The binder covered a patch of strands and adjoining loops on the MmcQ/YjbR family DNA-binding protein of Oenococcus oeni, a surface with both acidic and hydrophobic side chains. The binder was a 118-residue nanobody, numbered here sequentially along its chain.

Target sequence: MTNISLKSRIEHFQDFGNHLPHAKVYYREDWETLYFDLAGKMFGVMSLNAADNATVTLKGQPEANATLCEMYRDISAGYHMNKKHWIFIKLSTDELSDQEIEKMIENSYSLVFSNLSLSIRKSFAKVK

Starting nanobody: QVKLEESGGGLVQAGGSLRLSCAASGSLRGIMALGWFRQAPGKEREFVADIMTIGGETYYADSVKGRFTIYRDNYKNTVYLQMNSLKPEDTAVYYCNAYHPSKREDYWGQGTQVTVSS

Here is the predicted structure of the unmutated complex.
């Protein structure tokens, strides 16, 4: 995958994340990464720079994550946010479609959303 | 660059408790997580627990969940690992770790020995 195509993919997933209800995807200087934010909670991080080692890191159920890591060379267990709950996805992948990665982003969002306090979840339904 | 110094290791009987400390100095710029790994003789280094530097979310290995607690002090320069209900299987060198996601780099302390006798 070219760096131009990879840059477009990164921008696409940033835009996709920004369109999830109440979510924001923005660059964090303190972590030097794109941060997927839902009510102050992380549901992902993504490389800003379009390099061969660029990744998106997403939350998933431990059993599903284990299956994904077995199925795909371009998916690996997270190092530093509990290996069972987080996966790295290589963004230069030709194994995974954009739609498959979008579904994984949505799943990470949904897991974090379900763990928000009831008060926060009610406030989102009221505004929506 | 971040520097990490562990303390608090020692010899303890099974069922006992220890608290490990990790003093972080230097710049925490780019550091997403601070945490603990351990390495028993003849085994690979394994994840124990970490805490996100923003938001404070914590994660635990299944083998320590419910027994170990990771937390930071009010000034966020020291990370603690409270280890309760210790088992001989917890015997290892415990390493403090800092993770920089953009560099994909780990920074390690020197390690502190924890020995749990039966």
């Amino acid at each position: 995958m070219t760096n131009i195509s990879l840059k477009s993919r990164i921008e696409h997933f940033q835009d996709f994340g920004n369109h999830l209800p109440h979510a924001k995807v923005y660059y964090r200087e303190d972590w030097e990464t794109l941060y997927f934010d839902l009510a102050g909670k992380m549901f992902g991080v993504m490389s800003l720079n379009a390099a061969d080692n660029a990744t998106v890191t997403l939350k998933g159920q431990p059993e599903a994550n284990a299956t994904l890591c077995e199925m795909y060379r371009d998916i690996s267990a997270g190092y530093h946010m509990n290996k069972k709950h987080w996966i790295f996805i290589k963004l230069s992948t030709d194994e995974l479609s954009d739609q498959e990665i979008e579904k994984m982003i949505e799943n990470s969002y949904s897991l974090v959303f379900s763990n928000l306090s009831l008060s926060i979840r009610k406030s989102f339904a009221k505004v929506k | 660059q971040v520097k990490l110094e562990e303390s608090g290791g020692g010899l303890v009987q099974a069922g006992g408790s220890l608290r490990l400390s990790c003093a972080a100095s230097g710049s925490l710029r780019g550091i997403m997580a601070l945490g603990w790994f351990r390495q028993a003789p003849g085994k690979e280094r394994e994840f124990v627990a970490d805490i996100m530097t923003i938001g404070g979310e914590t994660y635990y290995a299944d083998s320590v969940k419910g027994r170990f607690t990771i937390y930071r002090d009010n000034y966020k320069n020291t990370v603690y690992l409270q280890m309760n209900s210790l088992k001989p299987e917890d015997t290892a060198v415990y390493y403090c770790n800092a993770y920089h996601p953009s560099k994909r780099e780990d920074y390690w302390g020197q390690g502190t020995q924890v020995t749990v006798s039966s």

One target loop carried Glu29, Asp30 and Trp31, flanked by Arg28 and Glu32. Another ran from Tyr79 through His80 and Met81 to Asn82, and the strands contributed Tyr35, Met42, Val45 and Phe88. All structures and effects on binding below were computed estimates, not measurements.

## Design 1: positions 99 and 104

Tyrosine 99 to phenylalanine with arginine 104 to leucine — predicted effect: neutral for binding. In CDR3, Tyr99 had rested against target His80 and Arg104 against target Thr55. Both replacements met target Phe88 instead, apparently an even trade. The starting design was retained.

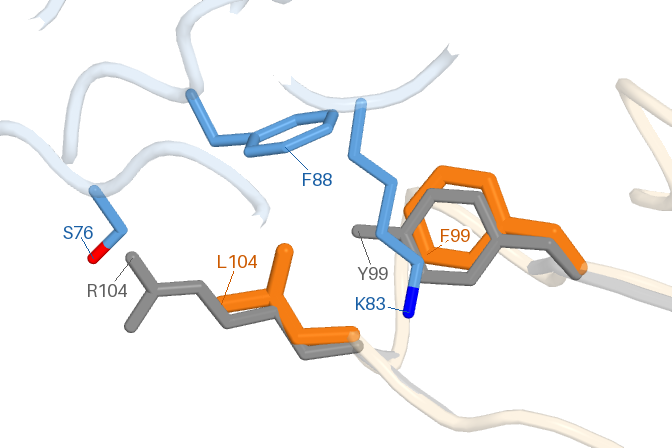
Tyrosine 99 to phenylalanine and arginine 104 to leucine, with the old binder laid onto the new pose, old side chains gray, new ones orange, and target Ser76, Lys83 and Phe88 blue. The close-ups each come from a single predicted structure, whose polar contacts are dashed; the discussion ignores those that don't recur across predictions.

## Design 2: positions 30 and 101

The mutant with glycine 30 to aspartate and proline 101 to aspartate was expected to bind less avidly than the best design so far. Binder Gly30 had formed a backbone-to-backbone hydrogen bond with target Asp30, and Pro101 had grazed target Trp31. The variant had no reliable pose and was dropped. Repulsion from the acidic loop was one plausible cause.

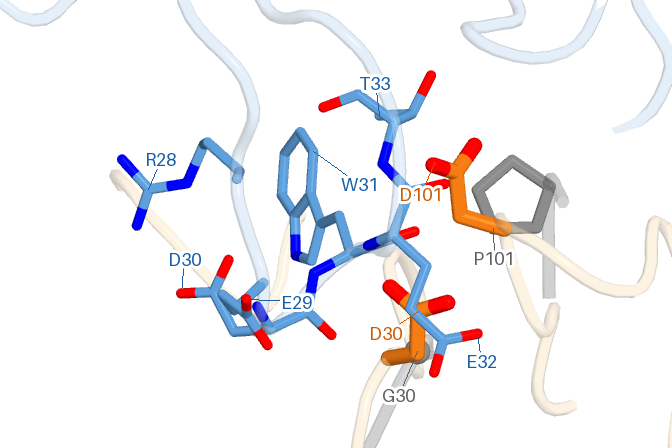
Glycine 30 and proline 101 to aspartate, laid onto the earlier pose beside target Arg28 through Thr33.

## Design 3: positions 104 and 106

Changing arginine 104 to glycine and aspartate 106 to arginine reduced predicted affinity. The pair removed the side chains that had touched target Thr55 and hydrogen-bonded to target His80. The variant could not be placed with confidence, so the cause stayed unresolved, and neither substitution was kept.

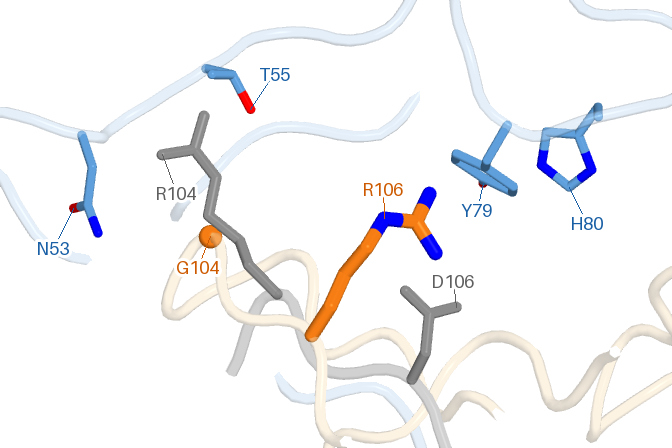
Arginine 104 to glycine and aspartate 106 to arginine, with target Asn53, Thr55, Tyr79 and His80.

## Design 4: position 106

Aspartate 106 to serine — predicted effect: neutral for binding. Serine gave up the hydrogen bond to target His80 and only brushed target Tyr79. Binder Arg29 also lost its salt bridge to target Glu29, which suggested that neither interaction was essential. The starting design remained the best so far.

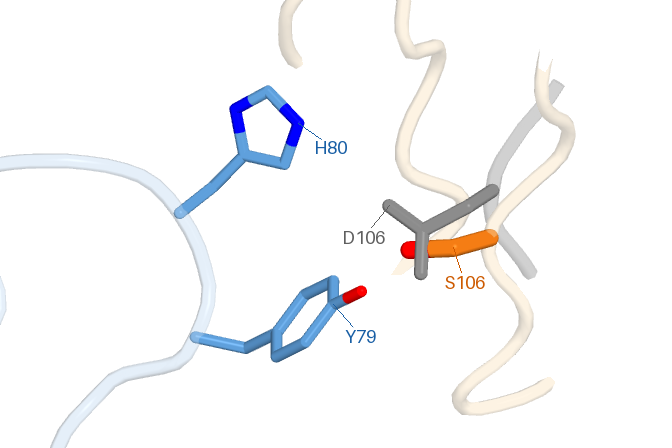
Aspartate 106 to serine, with target Tyr79 and His80.

## Design 5: positions 59 and 100

The mutant with tyrosine 59 to serine and histidine 100 to arginine was expected to bind more avidly than the best design so far. Arg100 made a salt bridge with target Glu32 where histidine had made a hydrogen bond. In CDR2, Tyr59 had lain against target Met81 and Asn82, whereas serine found no consistent partner. The bridge from binder Arg29 to target Glu29 and the bond from binder Ser102 to the backbone of target Glu32 also disappeared.

The new charge pair plausibly outweighed these losses, although neither substitution was tested alone. Both were carried forward.

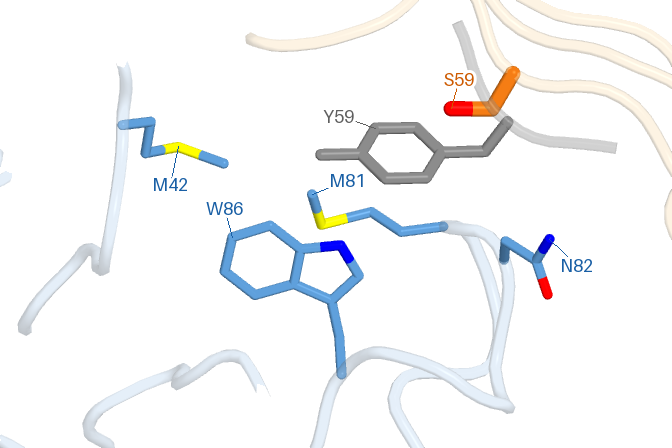
Tyrosine 59 to serine, with target Met42, Met81, Asn82 and Trp86.

## Design 6: position 99

The tyrosine 99 to phenylalanine substitution, now alone, was neutral with respect to predicted affinity. The ring stayed against target His80 and also reached Phe88. Binder Ser59 gained contact with target Asn82, while binder Arg104 left target Thr55. The hydroxyl seemed dispensable, but its removal offered no advantage and Tyr99 stayed.

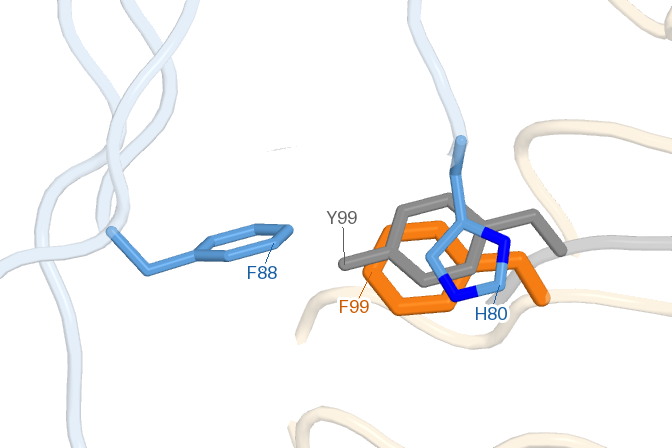
Tyrosine 99 to phenylalanine, with target His80 and Phe88.

## Design 7: position 97

Asparagine 97 to lysine — predicted effect: unfavorable for binding. Asn97, at the base of CDR3, had hydrogen-bonded to target His80. A longer, charged side chain may have fitted poorly there, but no dependable pose emerged to show it. Asparagine was retained.

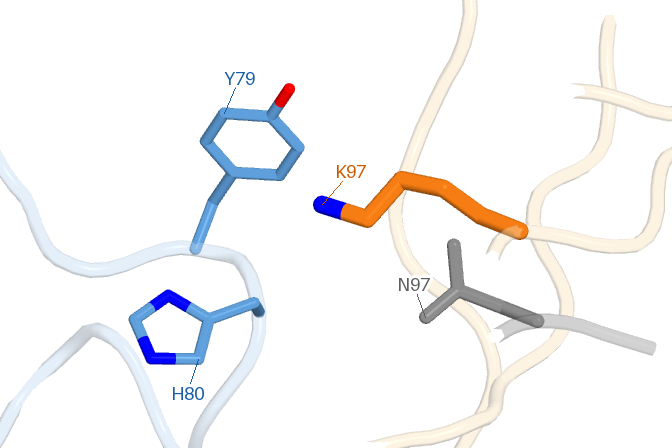
Asparagine 97 to lysine, with target Tyr79 and His80.

## Design 8: position 54

The isoleucine 54 to leucine mutant was expected to bind about as well as the best design so far. At this CDR2 position, both isomers lay against target Arg28, Asp30 and Trp31. Moving the branch of an equally sized aliphatic side chain apparently changed little, and leucine was not adopted.

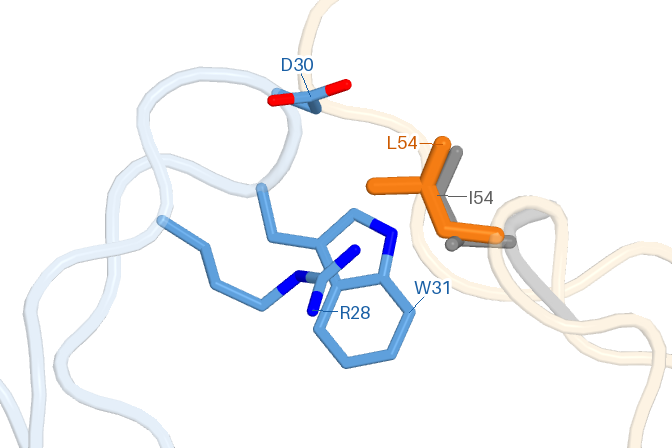
Isoleucine 54 to leucine, with target Arg28, Asp30 and Trp31.

## Design 9: position 54

The isoleucine 54 to tyrosine substitution greatly enhanced predicted affinity. Tyrosine kept target Arg28 and Trp31 as neighbors and exchanged Asp30 for Tyr35. A broad ring with a polar tip probably suited the flat guanidinium group and aromatic rings better than an aliphatic chain did.

The gain came even though, in the binder framework, Phe37 lost contact with target Tyr79 and Asp62 lost its salt bridge to target Lys84. Tyr54 was carried forward with Ser59 and Arg100.

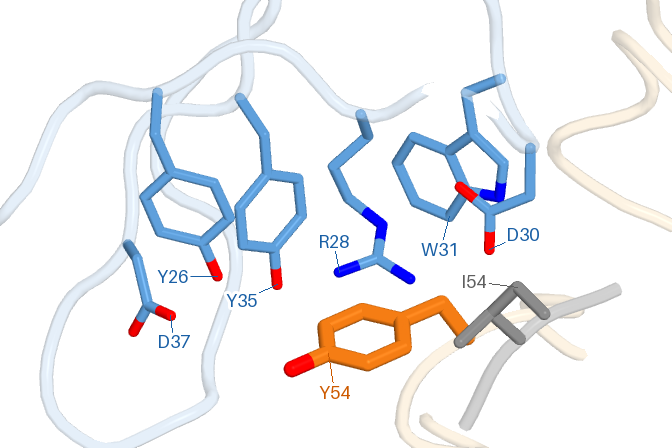
Isoleucine 54 to tyrosine, with target residues including Arg28, Asp30, Trp31 and Tyr35.

## Design 10: positions 30 and 102

Glycine 30 to valine with serine 102 to proline — predicted effect: strongly unfavorable for binding. Binder Gly30 had bonded to the backbone of target Asp30, and Ser102 had touched target Glu32. Both replacements restrict backbone geometry and may have distorted their loops, though the pose was too uncertain to tell. Both were discarded.

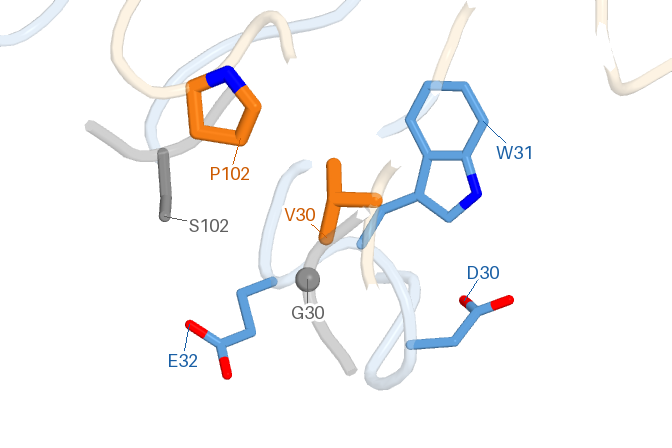
Glycine 30 to valine and serine 102 to proline, with target Asp30, Trp31 and Glu32.

## Design 11: positions 50 and 54

The mutant with aspartate 50 to tryptophan and tyrosine 54 to glutamate was expected to bind far less avidly than the best design so far. Asp50 had only skimmed target Tyr79 and His80, and tryptophan settled against target Asn82. Glu54 formed a salt bridge with target Arg28, but sacrificed the aromatic contacts and put negative charge near target Asp30.

Binder Met52 and Thr53 lost their hold on target Trp31, and Arg29 its bridge to target Glu32. New contacts from binder Arg29 and Ser59 apparently could not compensate. The pair was dropped, with each one's share of the loss unknown.

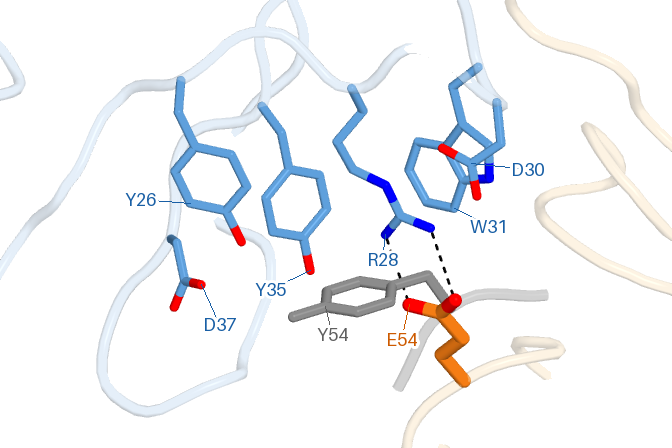
Tyrosine 54 to glutamate, with target residues including Arg28, Asp30, Trp31 and Tyr35.

## Design 12: position 32

The methionine 32 to leucine substitution sharply reduced predicted affinity. From CDR1, Met32 had reached target Trp31, Val45 and Tyr79, whereas leucine met Trp31 and Met42. Binder Ile31 gained a backbone hydrogen bond to target Trp31, but binder Met52 left that ring, and Arg29 and Arg100 lost their bridges to target Glu32. The shorter, branched side chain may have shifted how the loops sat. Methionine stayed.

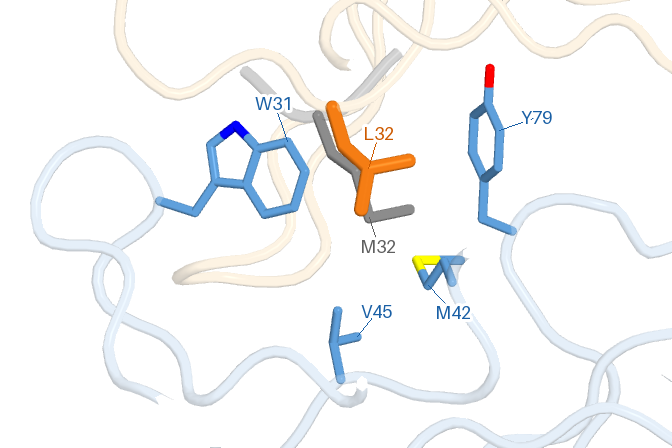
Methionine 32 to leucine, with target Trp31, Met42, Val45 and Tyr79.

## Design 13: position 54

Tyrosine 54 to phenylalanine — predicted effect: unfavorable for binding. The ring still contacted target Arg28, Trp31 and Tyr35, so the contacts did not explain the decline. The comparison implied a contribution from the hydroxyl, and tyrosine was retained.

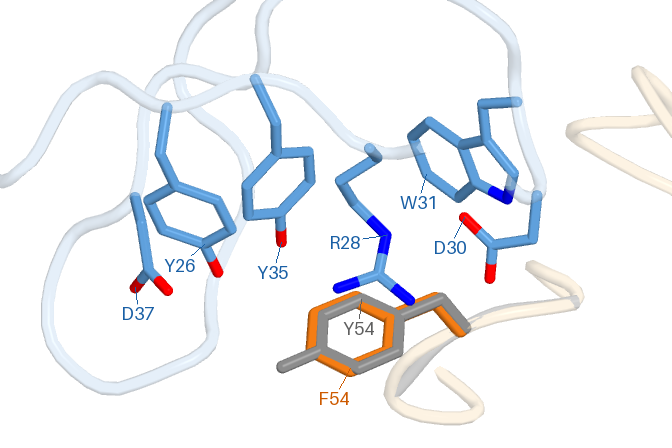
Tyrosine 54 to phenylalanine, with target residues including Arg28, Trp31, Tyr35 and Asp37.

## Design 14: positions 59 and 104

The mutant with serine 59 to asparagine and arginine 104 to tyrosine was expected to bind much less avidly than the best design so far. Arg104 had lain along target Thr55 and Phe88 and hydrogen-bonded to target Ser76. Tyrosine met target Asn53 instead, and Asn59 reached target Met81.

Other contacts formed with target His80 and Met81, but binder Tyr54 parted from target Tyr35. That loss and the missing arginine contacts may have outweighed the gains. Neither substitution was kept.

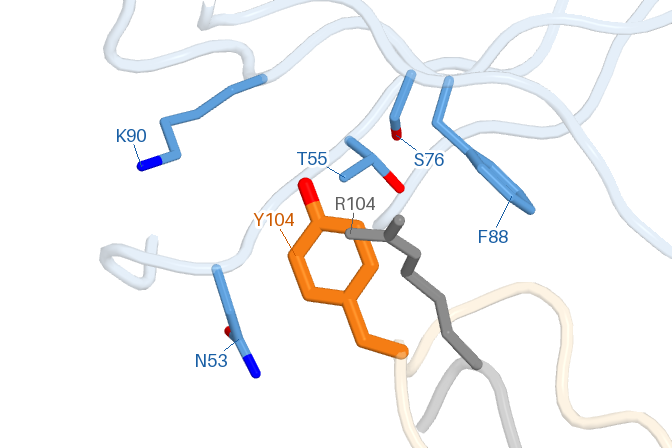
Arginine 104 to tyrosine, with target Asn53, Thr55, Ser76, Phe88 and Lys90.

## Design 15: position 101

The proline 101 to isoleucine substitution enhanced predicted affinity. Proline had made only glancing contact with target Trp31 and Thr33. Isoleucine nestled against target Val45, and neighboring binder Ser102 gained a hydrogen bond to target Glu32. Better hydrophobic reach and a less constrained CDR3 backbone could each have helped. Ile101 was carried forward.

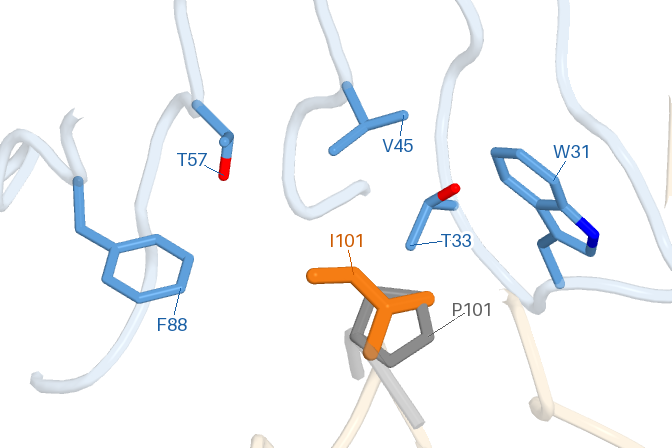
Proline 101 to isoleucine, with target Trp31, Thr33, Val45, Thr57 and Phe88.

## Design 16: position 99

Tyrosine 99 to arginine — predicted effect: strongly unfavorable for binding. Arginine kept the contact with target Tyr79, bonded to its backbone and also touched target His80. However, binder Arg100 lost its salt bridge and Ser102 its hydrogen bond to target Glu32. The local gains seemed to come at the expense of the adjacent CDR3 residues, and Tyr99 stayed.

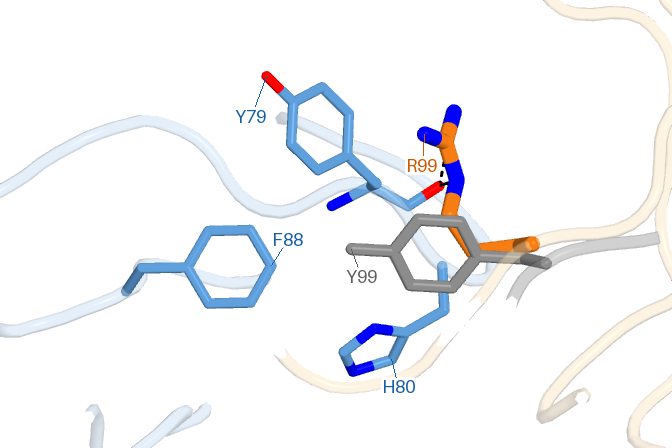
Tyrosine 99 to arginine, with target Tyr79, His80 and Phe88.

## Design 17: positions 31 and 32

Changing isoleucine 31 to methionine and methionine 32 to phenylalanine reduced predicted affinity. Binder position 31 stayed at the fringe of target Asp30 and Trp31. Phe32 kept target Trp31 but traded Met81 for Met42, and binder Arg29 no longer rested against target Glu32. The move toward Met42 echoed leucine in design 12, hinting that position 32 was responsible, though this pair could not establish it. Both were discarded.

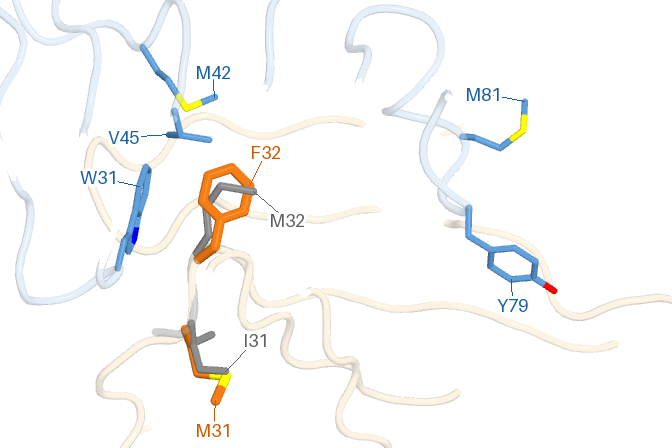
Isoleucine 31 to methionine and methionine 32 to phenylalanine, with target Trp31, Met42, Val45, Tyr79 and Met81.

## The resulting nanobody

Design 15 was the best overall, with a confidently modelled interface and far better predicted binding than the start. It carried isoleucine 54 to tyrosine, tyrosine 59 to serine, histidine 100 to arginine and proline 101 to isoleucine.

Final sequence: QVKLEESGGGLVQAGGSLRLSCAASGSLRGIMALGWFRQAPGKEREFVADIMTYGGETSYADSVKGRFTIYRDNYKNTVYLQMNSLKPEDTAVYYCNAYRISKREDYWGQGTQVTVSS

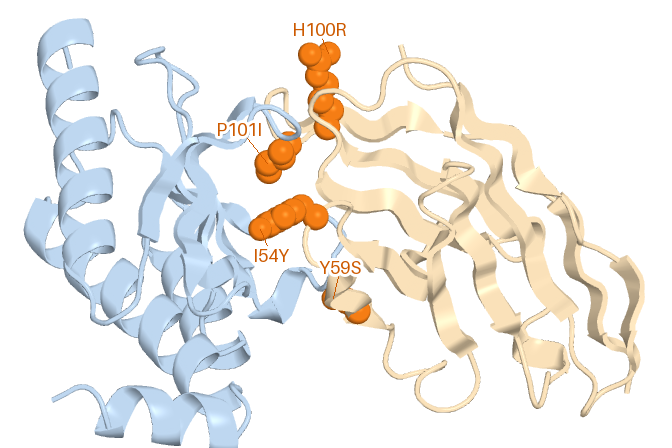
The whole final complex, with the target pale blue, the binder pale orange and the side chains that differ from the start as orange spheres.

## What this target wanted from a binder

The predictions favored close hydrophobic and aromatic contact around target Trp31, Tyr35, Val45 and Met81. On the binder, that meant tyrosine at 54, flexible methionine at 32 and aliphatic isoleucine at 101, supported by Met52 and by the hydrogen bond from Thr53 to target Trp31. Position 99 did equally well with tyrosine or phenylalanine.

Around target Glu32, the favored design placed positive charge from Arg29 and Arg100 and a hydrogen bond from Ser102, while binder Gly30 paired with the backbone of target Asp30. Binder position 106 tolerated serine, and 104 tolerated leucine alongside Phe99.

The predictions argued against leucine at binder position 32, phenylalanine in place of Tyr54, lysine at 97 and arginine at 99. Less directly, paired substitutions counted against replacing Gly30, putting glycine or tyrosine at 104, and adding negative charge beside the acidic loop. New contacts were a poor trade whenever the salt bridges to target Glu32 were lost along the way.